# Mutating a helical minibinder against a restriction endonuclease S subunit

A lone tryptophan, set in a β-strand, marks the site studied here on restriction endonuclease subunit S from Staphylococcus argenteus. The starting design is a 70-residue minibinder that meets the target with two helices. Helix 1 lies against the tryptophan and nearby strand and loop residues, while helix 2 covers an adjoining surface.

Target sequence: MNSLKNIADIRTGYAFKSSEYIYSSKLSVLRTLNISKTSCLIERNNLKFVSNDYINIPKYNKYSLEIFDTLLVTVGGSIGNIGIITESNLPSLQNQNMWRFRTLNSKINNPLIYNIIKM

Starting binder sequence: MDGMTDEELEAKMREVVRVLKRKRRALIRLAARRVREQGVSEENALSEHESIHFYAVQYAISIGEFALSQ

Predicted structure:
Amino acid sequence: MNSLKNIADIRTGYAFKSSEYIYSSKLSVLRTLNISKTSCLIERNNLKFVSNDYINIPKYNKYSLEIFDTLLVTVGGSIGNIGIITESNLPSLQNQNMWRFRTLNSKINNPLIYNIIKM
Amino acid sequence: MDGMTDEELEAKMREVVRVLKRKRRALIRLAARRVREQGVSEENALSEHESIHFYAVQYAISIGEFALSQ
Repeated sequence: MNSLKNIADIRTGYAFKSSEYIYSSKLSVLRTLNISKTSCLIERNNLKFVSNDYINIPKYNKYSLEIFDTLLVTVGGSIGNIGIITESNLPSLQNQNMWRFRTLNSKINNPLIYNIIKM
Repeated sequence: MDGMTDEELEAKMREVVRVLKRKRRALIRLAARRVREQGVSEENALSEHESIHFYAVQYAISIGEFALSQ
């Protein structure tokens, strides 16, 4: 059994097609360009949206992000950029080319979350 | 992880950790430069946002290295 899964839940995102995007909704798709190079904040410039119904479709709902999820870019020139999910970024779905780290329990001392809260 | 073999995932993890270590080194060098040039303490050499970035990078390196050691 991979013990990494006992420390943090790590998942890849979904490859949304551009034809799925709509002008506006309550449900955003966070893409690699939304992950700041210089801060841990999600940049809301050029935010993409999909139908709100996506949260009712299991295929897409499993890519739903939660507060304090950590996104890490894994492809391209932005590789290694980190973004941390806050309440203002939700509801949202995880796009491709990034990993999402989600801590599984309070037993793991998570100084990252502590420092985000201080902000 | 979807769509990747174990070998592809391991190779990607190694690449990501390599990049993160470069980012960490750059932050360490920035802090050292500020200590030397501005006389600030090491504790204060990075701004609050830079420190959060450093901790996030270190967290991701730790997770990646742990996964690679399995």

All structures and binding effects here are model predictions, and experiments might show something different. Each round mutates the incumbent, the best design so far, and is compared with it. Mutated positions always belong to the binder.

## Round 1: H49Q

Binder His49, on helix 2, only grazes target Met119. H49Q is predicted to leave the binder about as potent as the incumbent and is not kept. The glutamine hydrogen-bonds to the backbone of target Ser39 and rests against Leu41, while binder Val57 and Ile63 pick up target Ile82 and Ile10, respectively. These added contacts bring no evident benefit.

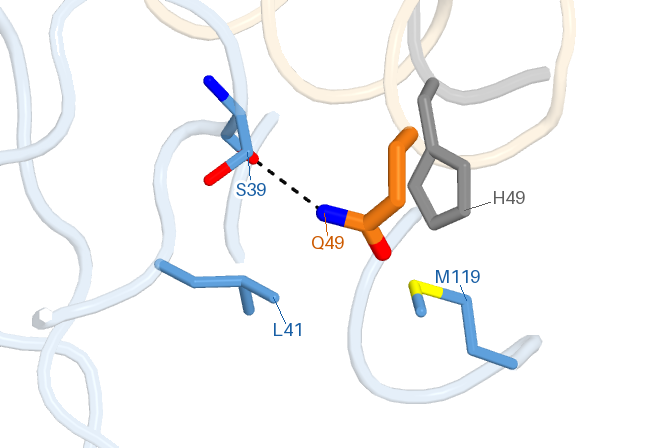
H49Q beside target Ser39, Leu41 and Met119, with the old side chain gray, the new one orange and target residues blue. The close-ups each come from a single predicted structure, whose polar contacts are dashed; the text goes by what most predictions agree on, which may be fewer bonds.

## Round 2: M13H/V16S

On helix 1, binder Met13 lies against target Trp99, and binder Val16 sits among target Leu72, Thr74, Ile79 and Trp99. The takeaway is that predicted binding deteriorates sharply, so the pair is discarded. No reliable bound arrangement emerges. Polar side chains probably suit this largely nonpolar patch poorly, though neither mutation can be blamed alone.

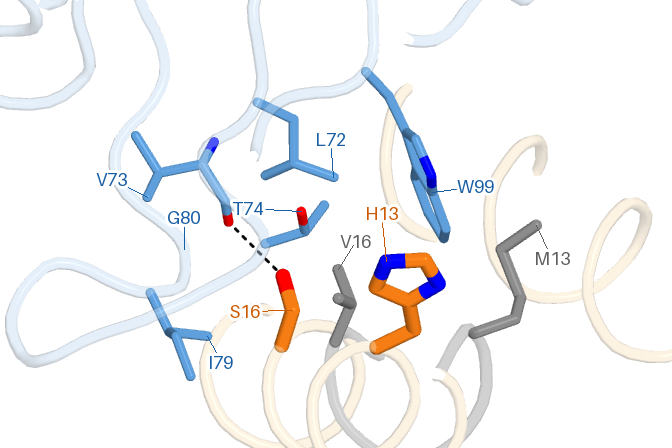
M13H/V16S with target Leu72, Thr74, Ile79 and Trp99.

## Round 3: I52V/A56F

On helix 2, binder Ile52 contacts target Cys40 and Met119, and binder Ala56 contacts target Ile82. The model reports essentially unaltered binding, and the incumbent stands. Val52 keeps target Cys40 and trades Met119 for Ile116, while Phe56 reaches target Cys40, Ile82, Ile84 and Ile113. Binder Tyr59 loses target Leu112, so gains and losses may cancel.

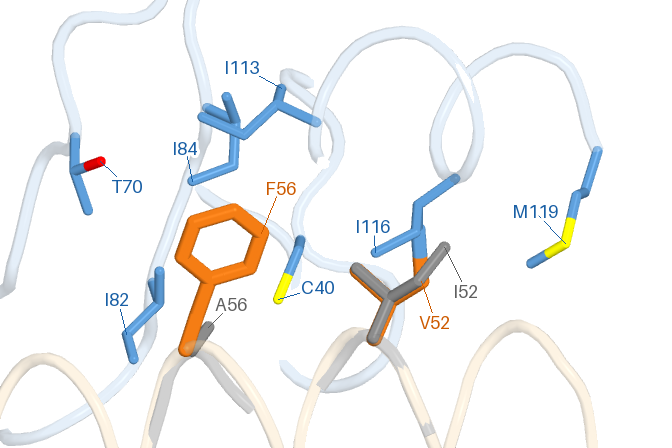
I52V/A56F with target Cys40, Ile82, Ile84, Ile113, Ile116 and Met119.

## Round 4: E15Q/V16L

Binder Glu15 leans on target Ile79, and its neighbour Val16 occupies the patch formed by target Leu72, Thr74, Ile79 and Trp99. E15Q/V16L is expected to make the binder far more potent, and it becomes the incumbent.

Both new residues keep the same partners, and binder Leu20 loses target Gly80, so the contacts alone do not explain the gain. Leucine may fill the patch more completely, and it generally favors a helix more than valine does. Removing the charge at position 15 could also contribute.

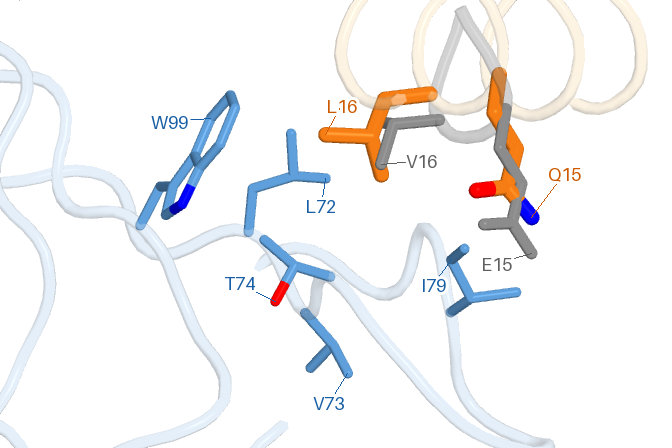
E15Q/V16L with target Leu72, Thr74, Ile79 and Trp99.

## Round 5: K23E/A67R

Binder Lys23, on helix 1, lies against target Gly80 and hydrogen-bonds to Asn81. Binder Ala67, near the end of helix 2, touches target Leu4. The upshot is a steep fall in predicted binding, and the pair is dropped.

Glu23 makes no lasting target contact. Arg67 hydrogen-bonds to the backbone of target Ala8 and meets Ile10, and binder Phe66 gains target Lys5. Losing the lysine's interactions is a plausible cause, but this round alone cannot separate the mutations.

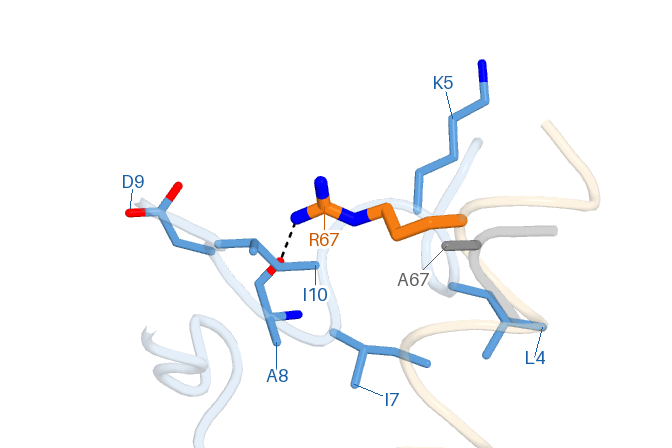
A67R with target Leu4, Lys5, Ala8 and Ile10.

## Round 6: A67R

Binder Ala67, in contact with target Leu4, now changes by itself. The model indicates improved binding, and A67R joins the incumbent. The arginine again bonds to the backbone of target Ala8 and lies along Ile10, suggesting that a longer, polar side chain suits this spot better than alanine. The result also points to K23E as the source of the loss in round 5.

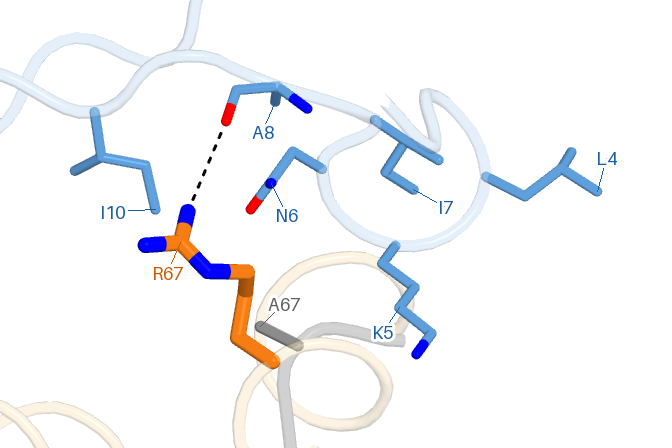
A67R near target Leu4, Ile7, Ala8 and Ile10.

## Round 7: K23H

Binder Lys23 still contacts target Gly80 and hydrogen-bonds to Asn81. K23H is predicted to render the binder less potent, so lysine stays. Histidine retains the glycine contact but loses the hydrogen bond. Its shorter, mostly neutral ring may be a poor substitute for a slender, flexible chain ending in an amine.

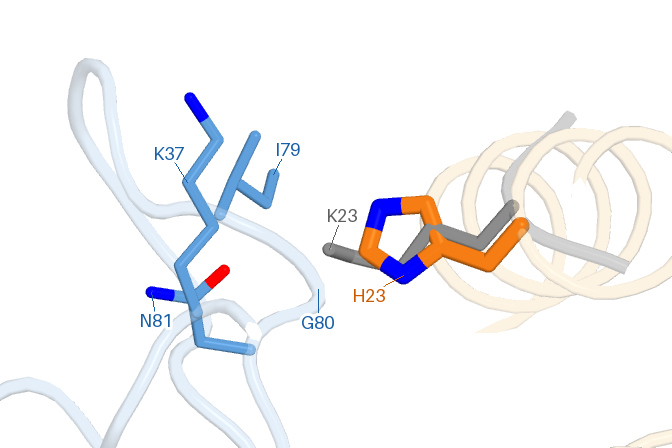
K23H with target Lys37, Ile79, Gly80 and Asn81.

## Round 8: I52L/A60L

In the incumbent, binder Ile52 contacts target Met119, and binder Ala60 scarcely reaches target Ile82. The finding for I52L/A60L is that computed binding improves, and both mutations are carried forward.

Leu52 engages target Cys40, Ile84 and Met119, while Leu60 settles among target Thr70, Leu72, Ile82 and Phe101. Helix 2 probably now buries more of the nonpolar face of the target's strands, although each leucine's share is unresolved.

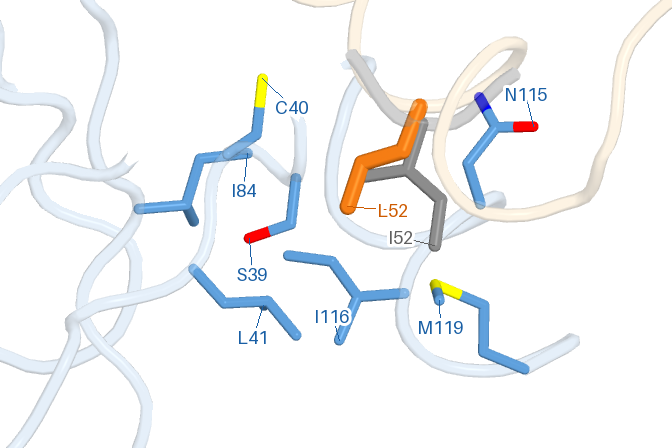
I52L with target Cys40, Ile84 and Met119.

## Round 9: V19A/Y59A

Binder Val19 rests on target Ile79, and binder Tyr59 on target Leu112. Modelled binding comes out about the same, and neither mutation is adopted.

Ala19 still reaches its partner, whereas Ala59 only brushes its own. Binder Lys23 regains a hydrogen bond to target Asn81, absent in the current incumbent, and adds one to the backbone of target Lys37. Binder Ala56 and Leu60 both lose target Ile82. Either these shifts compensate, or the two larger side chains contribute little.

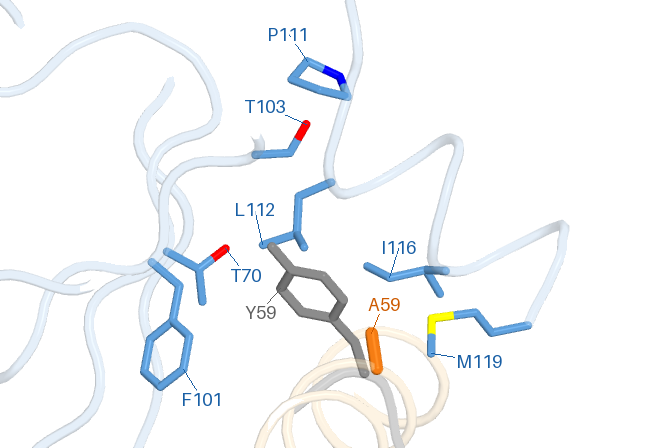
Y59A with target Phe101, Pro111, Leu112 and Ile116.

## Round 10: E48K

Binder Glu48, on helix 2, makes only glancing contact with target Met119. E48K is expected to leave binding potency roughly equal and is not retained. The lysine is just as marginally involved, which probably explains why reversing the charge matters so little.

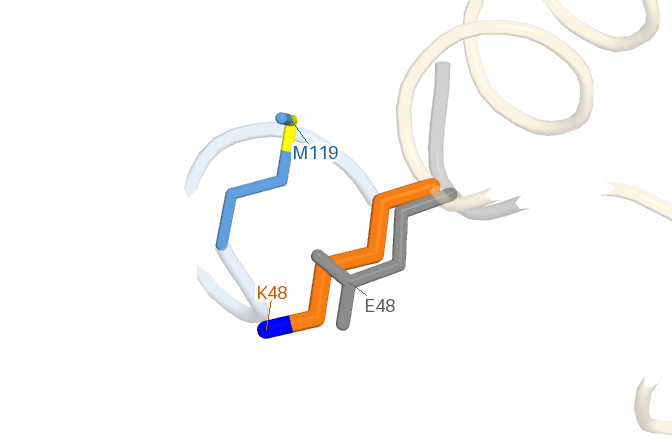
E48K beside target Met119.

## Round 11: K23R/E48I

Binder Lys23 sits against target Gly80, while binder Glu48 skims target Met119. In short, predicted binding deteriorates severely, and the incumbent is unchanged. The binder cannot be placed with confidence, leaving no contacts to interpret. Earlier sensitivity at position 23 makes arginine's bulkier head a suspect despite its conserved charge, but an effect of Ile48 is not excluded.

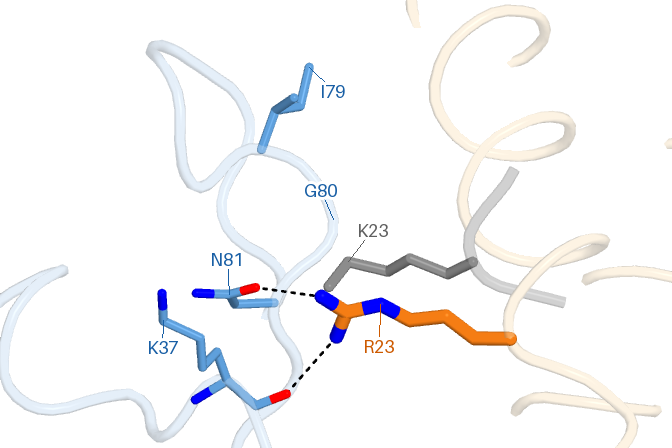
K23R with target Lys37, Ile79, Gly80 and Asn81.

## Round 12: L16V/A56P

Binder Leu16 contacts target Leu72, Thr74, Ile79 and Trp99, and binder Ala56 touches target Ile82. The model returns greatly impaired binding, and the pair is rejected. No dependable complex is obtained. Valine gave a defined interface in the starting design, so distortion of helix 2 by proline probably adds to any cost of shortening residue 16.

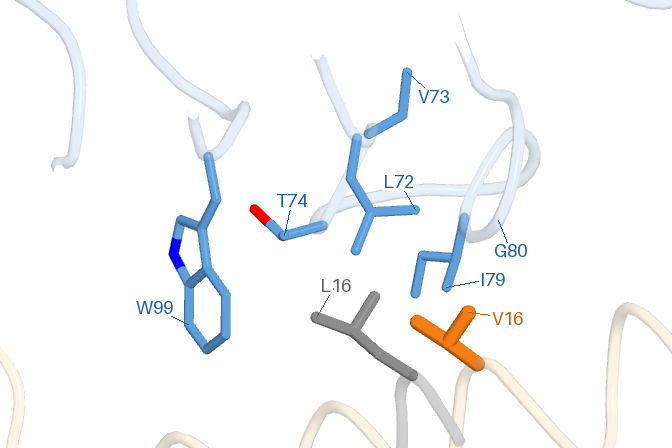
L16V with target Leu72, Thr74, Ile79 and Trp99.

## Round 13: L20H

Binder Leu20, on helix 1, makes a nonpolar contact with target Leu72. L20H is predicted to make the binder far less potent, and leucine remains.

The histidine keeps that partner and hydrogen-bonds to the backbone of target Gly80. However, binder Leu16, Val19 and Lys23 lose target Thr74, Ile79 and Gly80, respectively. The polar ring appears to unsettle the seating of helix 1, at a cost the new bond does not repay.

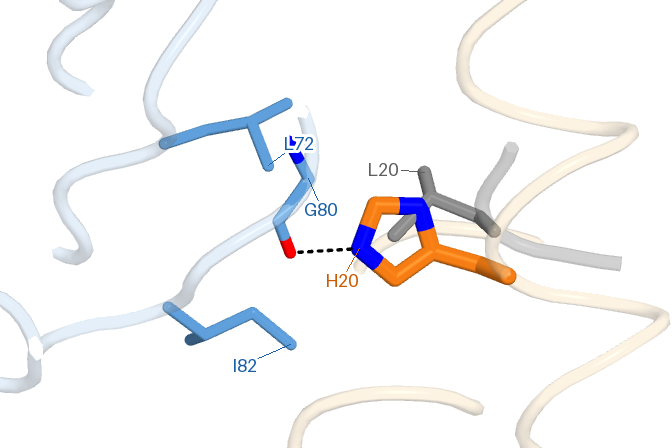
L20H with target Leu72, Gly80 and Ile82.

## Round 14: L16A

Binder Leu16, nestled among target Leu72, Thr74, Ile79 and Trp99, is the only residue changed. The conclusion is that computed binding weakens drastically, and L16A is set aside. The model finds no trustworthy placement for the binder. Because alanine suits helices well, the loss most likely reflects missing nonpolar bulk.

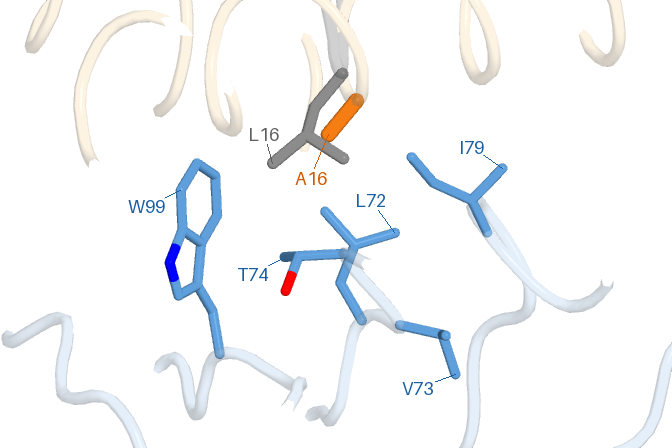
L16A with target Leu72, Thr74, Ile79 and Trp99.

## Round 15: L9Y/L16H

Binder Leu9 and Leu16 both touch target Trp99, and the latter also meets target Leu72, Thr74 and Ile79. The model shows heavily impaired binding, so neither mutation is kept. The bound geometry is again uncertain. A polar ring at position 16 plausibly conflicts with the nonpolar patch, though the tyrosine's role is not isolated.

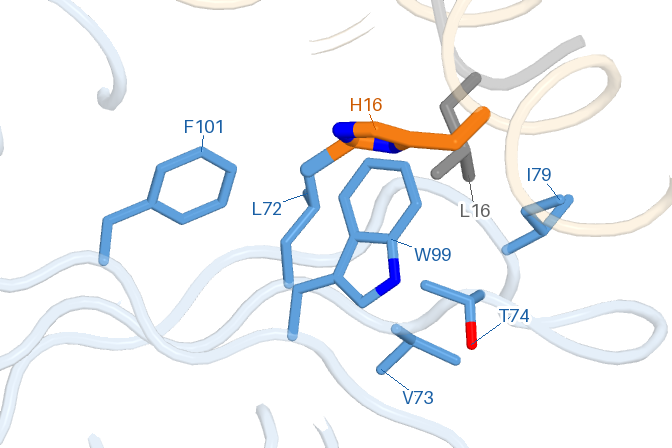
L16H with target Leu72, Thr74, Ile79, Trp99 and Phe101.

## Round 16: R67N

Binder Arg67 hydrogen-bonds to the backbone of target Ala8 and contacts Ile10. R67N is predicted to leave the binder about equally potent, and arginine is retained. Asparagine loses the bond and only just reaches target Ile10. Those contacts therefore do not fully explain arginine's advantage over alanine, and polarity near the helix end may matter more.

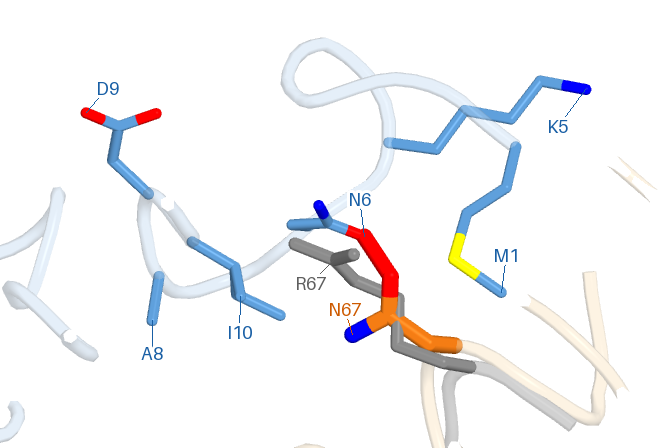
R67N with target Ala8, Asp9 and Ile10.

## The best design

The final incumbent carries E15Q/V16L/I52L/A60L/A67R. It is predicted to bind far better than the starting design, and its interface is modelled with confidence.

Final binder sequence: MDGMTDEELEAKMRQLVRVLKRKRRALIRLAARRVREQGVSEENALSEHESLHFYAVQYLISIGEFRLSQ

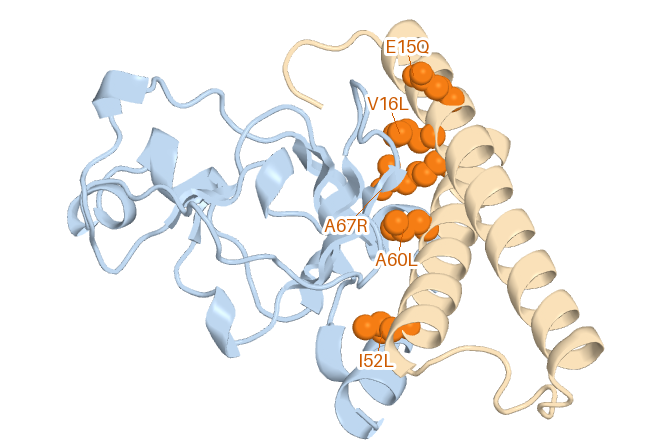
The whole final complex, with the target pale blue, the binder pale orange and the side chains that differ from the start as orange spheres.

## What this target wants from a binder

The predictions favor leucines on both helices, facing the target's nonpolar strands. The clearest cases are binder Leu16, against target Leu72, Thr74, Ile79 and Trp99, and binder Leu20, against target Leu72. On helix 2, Leu52 and Leu60 are favored as a pair, covering the target from Cys40 and Met119 to Phe101.

Binder position 23 does best with lysine, beside target Gly80 and Asn81. At position 67, arginine is preferred to alanine, and asparagine serves about as well. Binder Gln15 is supported only in combination with Leu16. Positions 19, 48, 49 and 59 each tolerate at least one substitution without a predicted gain.

The predictions argue against small or polar residues at binder position 16, histidine at 20, glutamate or histidine at 23, and probably arginine at 23 and proline at 56. They favor preserving the nonpolar fit of both helices over adding hydrogen bonds that disturb it.